# Designing a minibinder for a cyclophilin TM1367-like protein

The target is a cyclophilin TM1367-like domain-containing protein from a Euryarchaeota archaeon.

Target sequence: MKLEISIDGVGPISAEIDETGTETVEELKKSLPLRSTVNRWGSEIYFYVDFKAPLENGARSEMKVGEIAYWPNGPAIAIFFGPTPASSDDKPMAASDCNVIGTVEASPDMLSGARDGASIKVKHI

Starting binder: SYRAFLRSLFDMPPEEALEELEKFAARFEEEVAREGVEDAEEVRSLIKAYYDFFKHQELRERRLAAQ

Folding the sequences together gives this model.
């Protein structure tokens, strides 16, 4: 499944979502299209969503650059593109465990342009 | 560890997490004064980052309740 994620100040980017049949992905599909607001946390952006899903098998806090994940504690969708305040090295680290749902096609330099409070829109494409 | 404690704060509401974090910060500074802690600035930075995170969640909840 492919999403378009439009972030003010960055422009449209695409994400490839893994169709694993998880509750997380099913709830995400039902929520589209959605609008939200960027929150910045180091080299991570996240935006709150209105659906709940449990932690899935393979949930983790250790992330890779370019990963997109669902964070139950928001609840929120997060995109990781470098170290966060939770990182002990140069790798992304979430504040707590997330369900990794896919990857984005955007460079860290592009994503670094996302400002706290920027408008974000997500739709299926 | 400090990181494990900080992550456990997500098991409670943001207002409670902020209170627990303030208690933890006070105990940490007592430890620094008593024994010295070599990486104290790193831990202070981590405490601040988590405080800001929970503060954002608290403010969001207030904003939603006002709608």
């Amino acid at each position: 499944m492919k999403l378009e994620i439009s972030i003010d100040g960055v422009g449209p980017i695409s994400a490839e979502i893994d169709e694993t049949g998880t509750e997380t992905v099913e709830e995400l599909k039902k929520s589209l299209p959605l609008r939200s607001t960027v929150n910045r946390w180091g080299s991570e952006i996240y935006f709150y969503v209105d659906f709940k899903a449990p932690l899935e098998n393979g949930a983790r806090s250790e992330m890779k650059v370019g990963e997109i994940a669902y964070w139950p504690n928001g609840p929120a969708i997060a995109i990781f593109f470098g170290p966060t305040p939770a990182s002990s090295d140069d790798k992304p680290m979430a504040a707590s465990d997330c369900n990794v749902i896919g990857t984005v096609e955007a460079s860290p330099d592009m994503l670094s342009g996302a400002r706290d409070g920027a408008s974000i829109k997500v739709k299926h494409i | 560890s400090y990181r494990a404690f900080l992550r456990s704060l997500f098991d409670m509401p943001p207002e409670e997490a902020l209170e627990e974090l303030e208690k933890f910060a006070a105990r940490f500074e007592e430890e620094v004064a008593r024994e010295g802690v070599e990486d104290a600035e790193e831990v202070r930075s981590l405490i601040k980052a988590y405080y800001d995170f929970f503060k954002h969640q608290e403010l969001r909840e207030r904003r939603l309740a006002a709608q």

Every structure and outcome here is a computational prediction, not a laboratory measurement.

## Round 1: Arg7→Asn and Phe10→Arg

What happens when the binder's helix 1 takes Arg7→Asn and Phe10→Arg?

Result: Predicted affinity falls. Neither design can be placed reliably on the target, so contacts offer no explanation. The starting binder remains the reference, the best design so far.

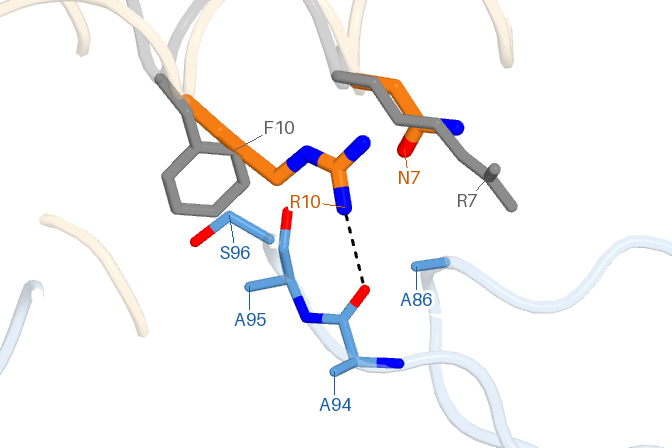
Arg7→Asn and Phe10→Arg near target Ala86, Ala94, Ala95 and Ser96, with the old binder overlaid on the new pose (old side chains gray, new orange, target blue). The close-ups each come from a single predicted structure, whose polar contacts are dashed; the text goes by what most predictions agree on, which may be fewer bonds.

## Round 2: Tyr50→Thr

How does Tyr50→Thr, in helix 3, fare?

Result: The variant scores below the reference and is dropped. Threonine is smaller and less suited to helices, but both poses are too uncertain to show whether that matters.

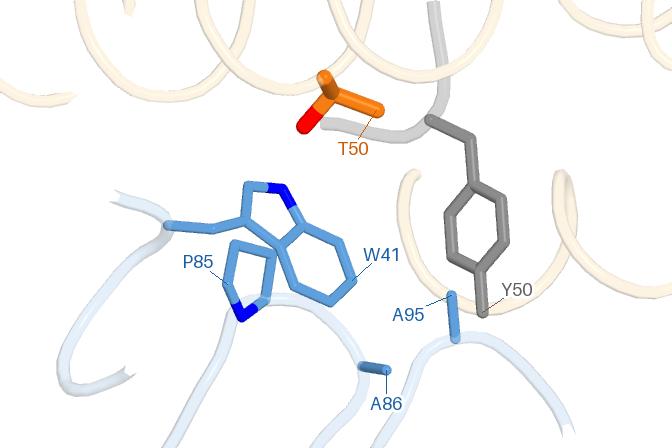
Tyr50→Thr with target Trp41, Pro85, Ala86 and Ala95.

## Round 3: Glu38→Lys

Does reversing a loop charge with Glu38→Lys make a difference?

Result: Predicted affinity is about the same. The binder's placement remains unresolved, and the swap is not kept.

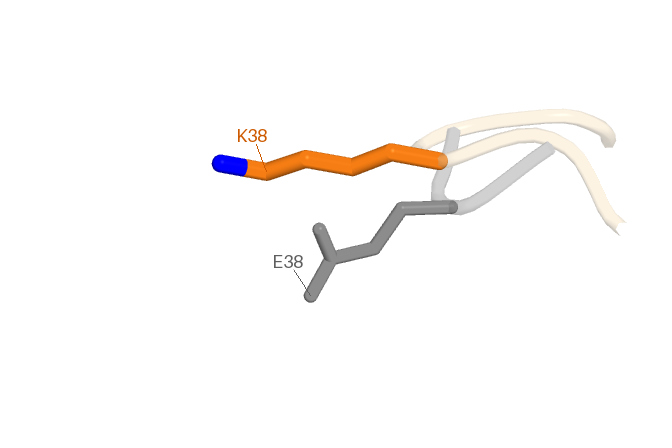
Glu38→Lys, with no target residue near enough to draw.

## Round 4: Ala49→Ser and Gln57→Leu

What do Ala49→Ser and Gln57→Leu do in helix 3?

Result: This pair is predicted to bind better and becomes the reference. A credible pose emerges: Ser49 rests against target Trp41 and hydrogen-bonds to it, while Leu57 lies on target Gly74. Glycine leaves room for a bulky neighbor, which may suit leucine, though neither swap can be credited alone.

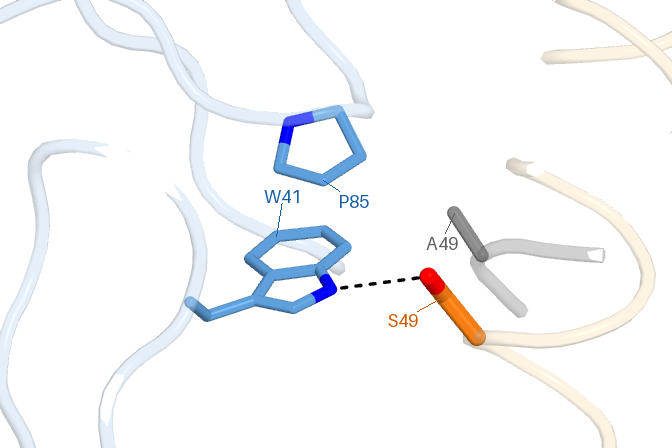
Ala49→Ser beside target Trp41 and Pro85.

## Round 5: Phe53→His and Leu57→Ala

Staying in helix 3, what follows from Phe53→His with Leu57→Ala?

Result: The variant is expected to be a weaker binder, so the reference stands. Phe53 nestles among target Trp41, Tyr46, Trp71 and Ala95, and Leu57 covers Gly74. With polar histidine and short alanine the pose becomes uncertain, perhaps because less nonpolar surface is buried.

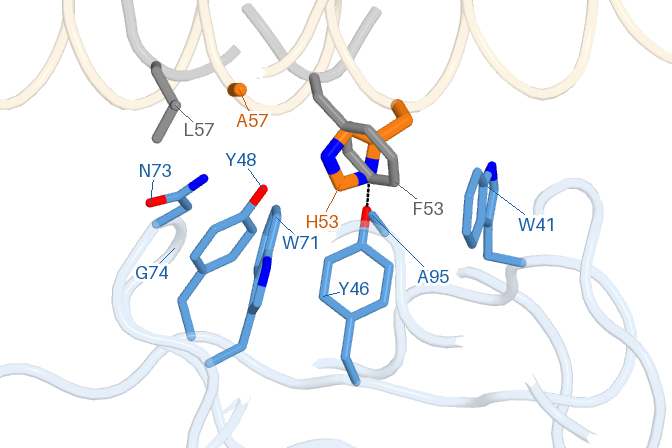
Phe53→His and Leu57→Ala among target Trp41, Tyr46, Trp71, Gly74 and Ala95.

## Round 6: Phe53→Tyr

And if the only swap is Phe53→Tyr?

Result: Predicted affinity falls, and Phe53 stays. Adding just a hydroxyl leaves the binder without a dependable placement. The target's aromatic pocket may lack either room or a hydrogen-bond partner for that group.

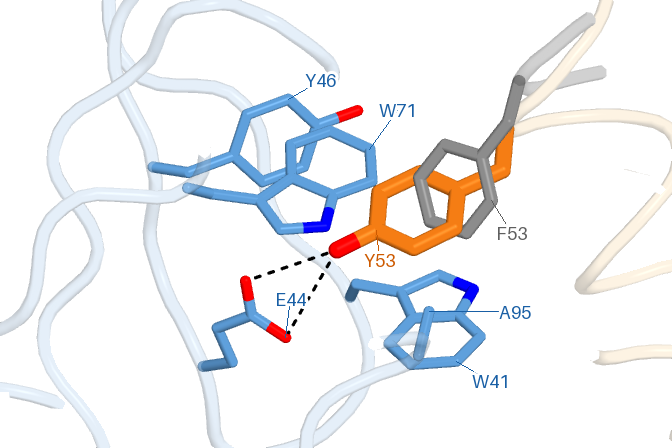
Phe53→Tyr amid target Trp41, Glu44, Tyr46, Trp71 and Ala95.

## Round 7: Arg3→Pro, Leu46→Ala and Leu57→Met

How does Arg3→Pro in helix 1 combine with Leu46→Ala and Leu57→Met in helix 3?

Result: The trio scores far below the reference and is discarded. In the reference, Arg3 hydrogen-bonds to the backbone of target Ala86 and Ser87, Leu46 leans on target Pro85 and Ala86, and Leu57 meets Gly74. The variant has no clear pose. Proline cannot donate hydrogen bonds and alanine has little reach, so this target loop plausibly loses its partners.

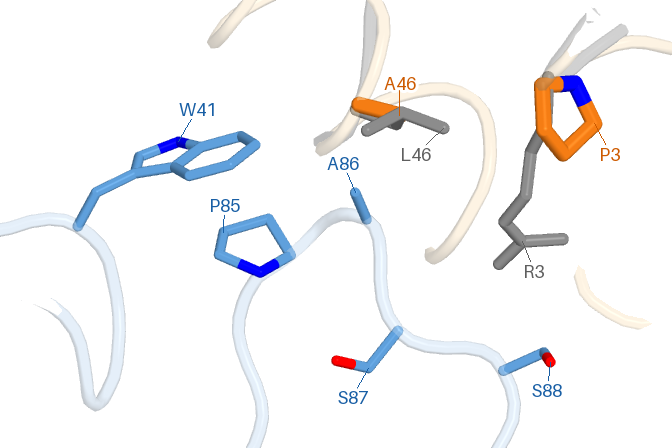
Arg3→Pro and Leu46→Ala, overlaid on the earlier pose, near target Pro85, Ala86, Ser87 and Ser88.

## Round 8: Leu46→Tyr and His56→Tyr

What comes of two tyrosines in helix 3, Leu46→Tyr and His56→Tyr?

Result: They are predicted to bind much worse, and neither is kept. In the reference, Leu46 contacts target Pro85 and Ala86, while His56 touches and hydrogen-bonds to target Tyr48. Either larger ring could crowd its site, but the variant's pose is too doubtful to tell.

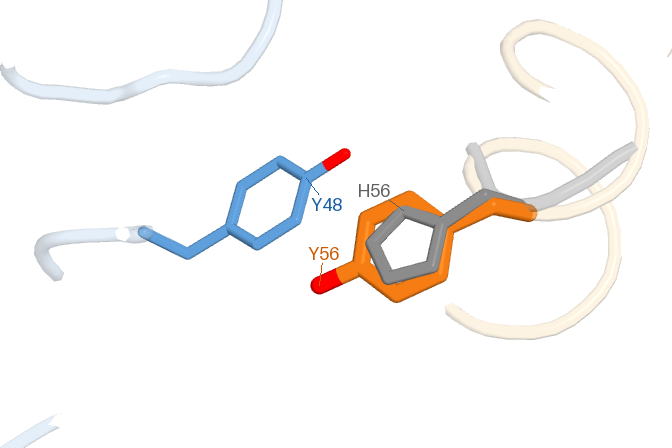
His56→Tyr, overlaid on the earlier pose, beside target Tyr48.

## Round 9: Asp52→Lys

What does the charge reversal Asp52→Lys do in helix 3?

Result: Predicted affinity rises sharply, and Lys52 joins the reference. The contacts do not explain this: neither residue engages the target consistently, and Leu57 even loses its contact with target Gly74. Lysine's greater helix preference or its positive charge might contribute.

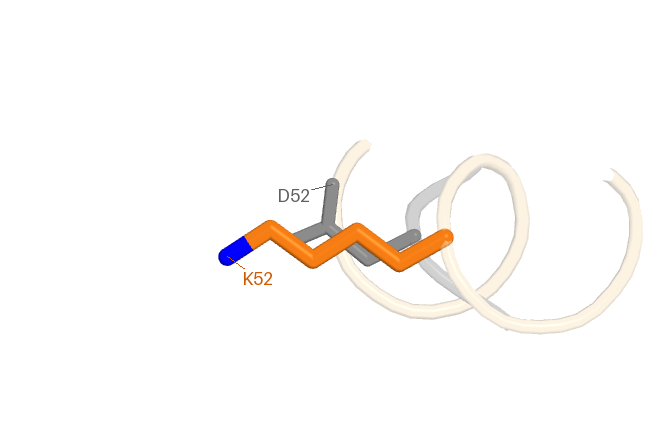
Asp52→Lys, with no target residue within drawing range.

## Round 10: Phe10→Ala, Leu46→Ile and Arg60→Asn

Where does Phe10→Ala in helix 1 lead, alongside Leu46→Ile and Arg60→Asn in helix 3?

Result: The variant is expected to be a stronger binder, and all three swaps carry forward. Phe10 lies against target Trp71, Asn73, Ala95 and Ser96, whereas Ala10 only grazes that patch. Ile46 merely brushes target Pro85. Arg60's contact with target Pro75 gives way to Asn60 resting on Tyr48 and hydrogen-bonding to the Gly74 backbone.

Binder Ser49 and Tyr50 gain contact with Pro85, and Ser49 now bonds to target Trp41 through its backbone instead. Arg3 loses its bond to target Ala86, and Arg7 leaves Ser96. Trimming side chains may let helix 3 seat better, though the individual contributions are unresolved.

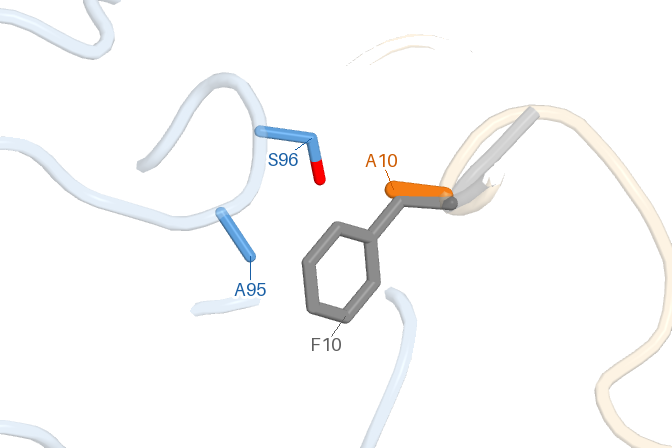
Phe10→Ala near target Ala95 and Ser96, with the old binder overlaid on the new pose.

## Round 11: Ile46→Phe, Leu57→Arg and Asn60→Asp

How does helix 3 respond to Ile46→Phe, Leu57→Arg and Asn60→Asp?

Result: Predicted affinity falls steeply, so the reference holds. There, Leu57 lies against target Trp71 and Gly74, with a backbone hydrogen bond to Tyr48. The variant cannot be confidently placed. Arginine brings charge to a nonpolar contact, aspartate lacks Asn60's hydrogen-bond donor, and phenylalanine adds bulk near target Pro85; any could be responsible.

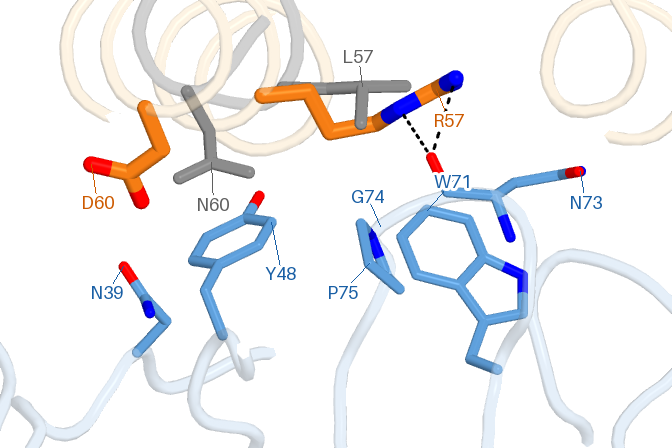
Leu57→Arg and Asn60→Asp near target Tyr48, Trp71, Gly74 and Pro75.

## Round 12: Ser49→Asp and Asn60→Tyr

What about Ser49→Asp with Asn60→Tyr, also in helix 3?

Result: The pair scores below the reference and is set aside. Asp49 keeps serine's contacts with target Trp41 and Pro85. Tyr60 still meets target Tyr48 but bonds to the backbone of Val49 instead of Gly74. Binder Ala10 and Leu57 gain contact with target Ala95 and Tyr48, respectively, which may not offset the lost Gly74 bond or a charge beside Trp41.

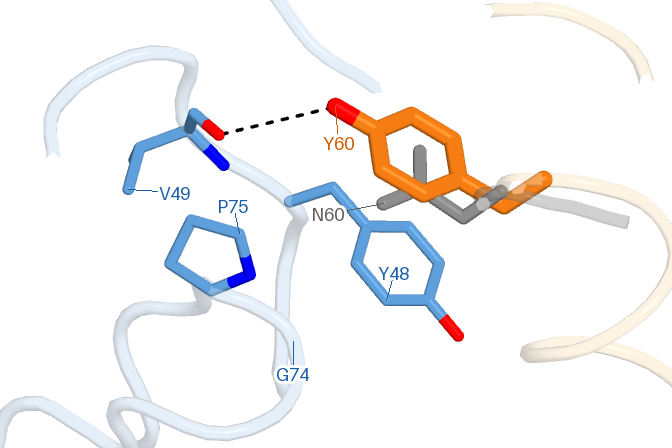
Asn60→Tyr with target Tyr48, Val49, Gly74 and Pro75.

## Round 13: Ser49→Ala and Tyr50→Thr

What happens with the neighboring swaps Ser49→Ala and Tyr50→Thr?

Result: This design is predicted to bind far worse and is not retained. In the reference, Tyr50 spans target Trp41, Pro85 and Ala86, with Ser49 alongside. The variant's pose is unreliable. Threonine probably cannot cover that surface, consistent with round 2, although losing serine may also matter.

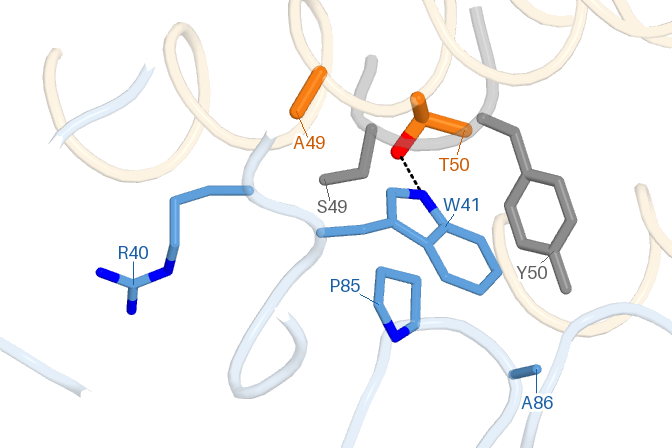
Ser49→Ala and Tyr50→Thr near target Arg40, Trp41, Pro85 and Ala86.

## Round 14: Phe53→Ile and Asn60→Ile

How do Phe53→Ile and Asn60→Ile fare together in helix 3?

Result: A much weaker binder is expected, and the reference is unchanged. No trustworthy pose remains. Isoleucine offers neither Phe53's flat ring for the target's aromatic pocket nor Asn60's amide for the Gly74 backbone, so either loss could count.

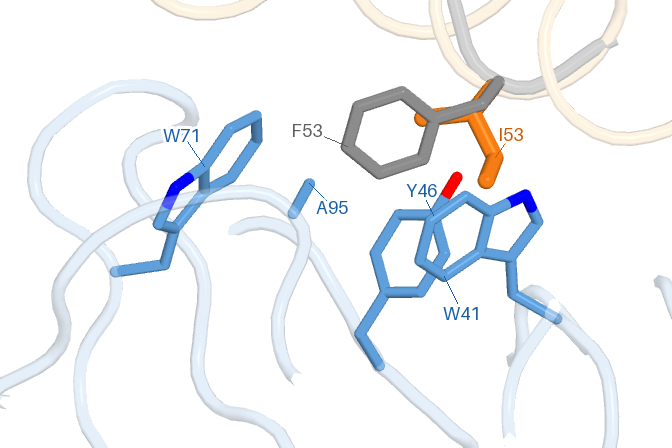
Phe53→Ile, overlaid on the earlier pose, among target Trp41, Tyr46, Trp71 and Ala95.

## Round 15: Arg7→Glu, Tyr50→His and Arg63→Asp

What is the effect of Arg7→Glu in helix 1 plus Tyr50→His and Arg63→Asp in helix 3?

Result: Predicted affinity falls a long way, and all three are dropped. In the reference, Arg7 hydrogen-bonds to target Ser61 and lies along Met93, while Arg63 forms a salt bridge with target Asp50. The variant's placement is uncertain. Asp63 could repel that aspartate, Glu7 has less reach, and His50 offers target Trp41 a smaller ring.

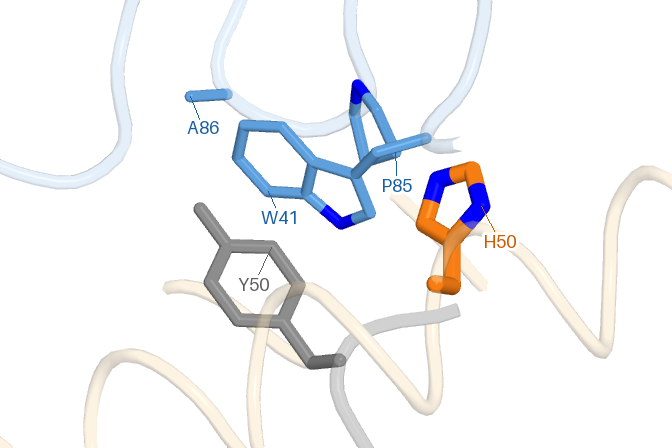
Tyr50→His beside target Trp41, Pro85 and Ala86.

## Round 16: Ala10→Phe and Asn60→Arg

What if Ala10→Phe and Asn60→Arg restore the starting residues?

Result: The variant scores far below the reference, which stays. Phe10 regains the target patch around Trp71, and His56 gains contact with target Tyr48. Arg60, however, bonds to the backbone of target Val49 rather than Gly74. Ser49 loses its backbone bond to target Trp41, Tyr50 leaves Pro85, and Lys52 loses a bond to the target's Arg40 backbone. Since Ile46 is still present, round 10's gain probably comes from Ala10, Asn60 or both.

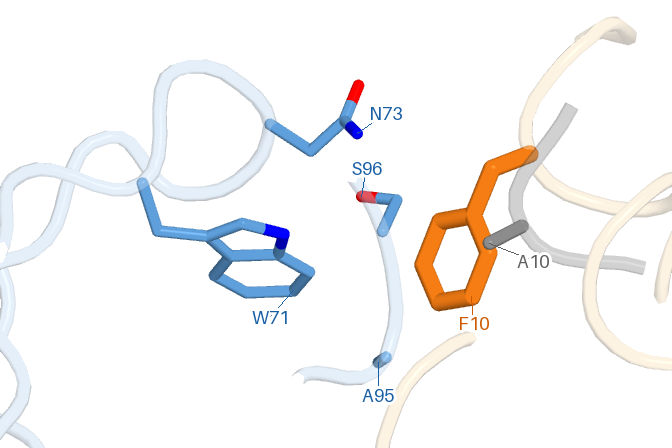
Ala10→Phe with target Trp71, Asn73, Ala95 and Ser96.

## Round 17: Leu57→Ile

How does the isomer swap Leu57→Ile compare?

Result: It is predicted to bind much worse, so Leu57 stays. Ile57 still touches target Trp71 but loses the Gly74 contact and the backbone bond to Tyr48, while binder Ala10 gains contact with target Ala95. Branching closer to the backbone may disturb the helix's fit.

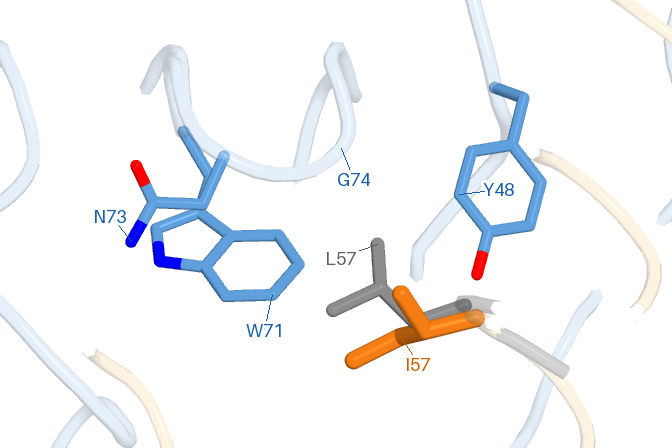
Leu57→Ile near target Tyr48, Trp71, Asn73 and Gly74.

## The final design

The best design comes from round 10 and carries Phe10→Ala, Leu46→Ile, Ala49→Ser, Asp52→Lys, Gln57→Leu and Arg60→Asn. It is predicted to bind far better than the start, with a confidently modelled interface.

Final binder: SYRAFLRSLADMPPEEALEELEKFAARFEEEVAREGVEDAEEVRSIIKSYYKFFKHLELNERRLAAQ

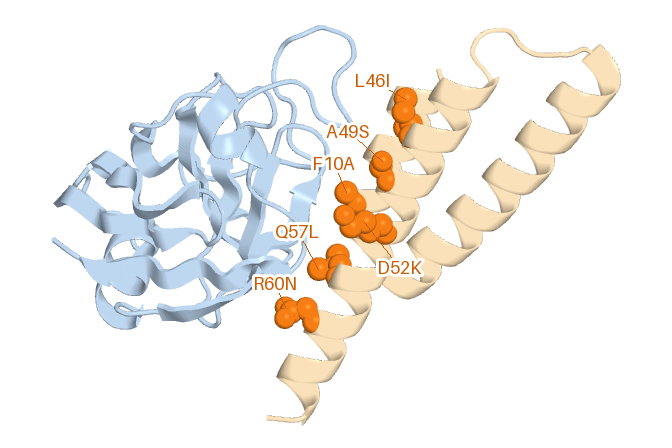
The final complex, with the target pale blue, the binder pale orange and side chains that differ from the start as orange spheres.

## What this target wants

The predictions favor a nonpolar center on the binder's helix 3: Phe53 among target Trp41, Tyr46, Trp71 and Ala95, Tyr50 across Trp41 and Pro85, and Leu57 against Trp71 and Gly74.

Around it, they favor compact polar residues, with Ser49 beside target Trp41, His56 bonding to Asn39 and Asn60 bonding to the Gly74 backbone. Positive side chains line the edges: Lys52 pairs with target Asp116 in the final model, Arg63 with Asp50, and helix 1's Arg3 and Arg7 reach the Ser87 backbone and Ser61.

The predictions disfavor even the close substitutions Phe53→Tyr and Leu57→Ile, as well as Asp52 and Thr50. Less certainly, because the evidence comes from combined swaps, they argue against aromatic rings at binder position 46, bulky residues at 10 and 60, and acids in place of the interface arginines.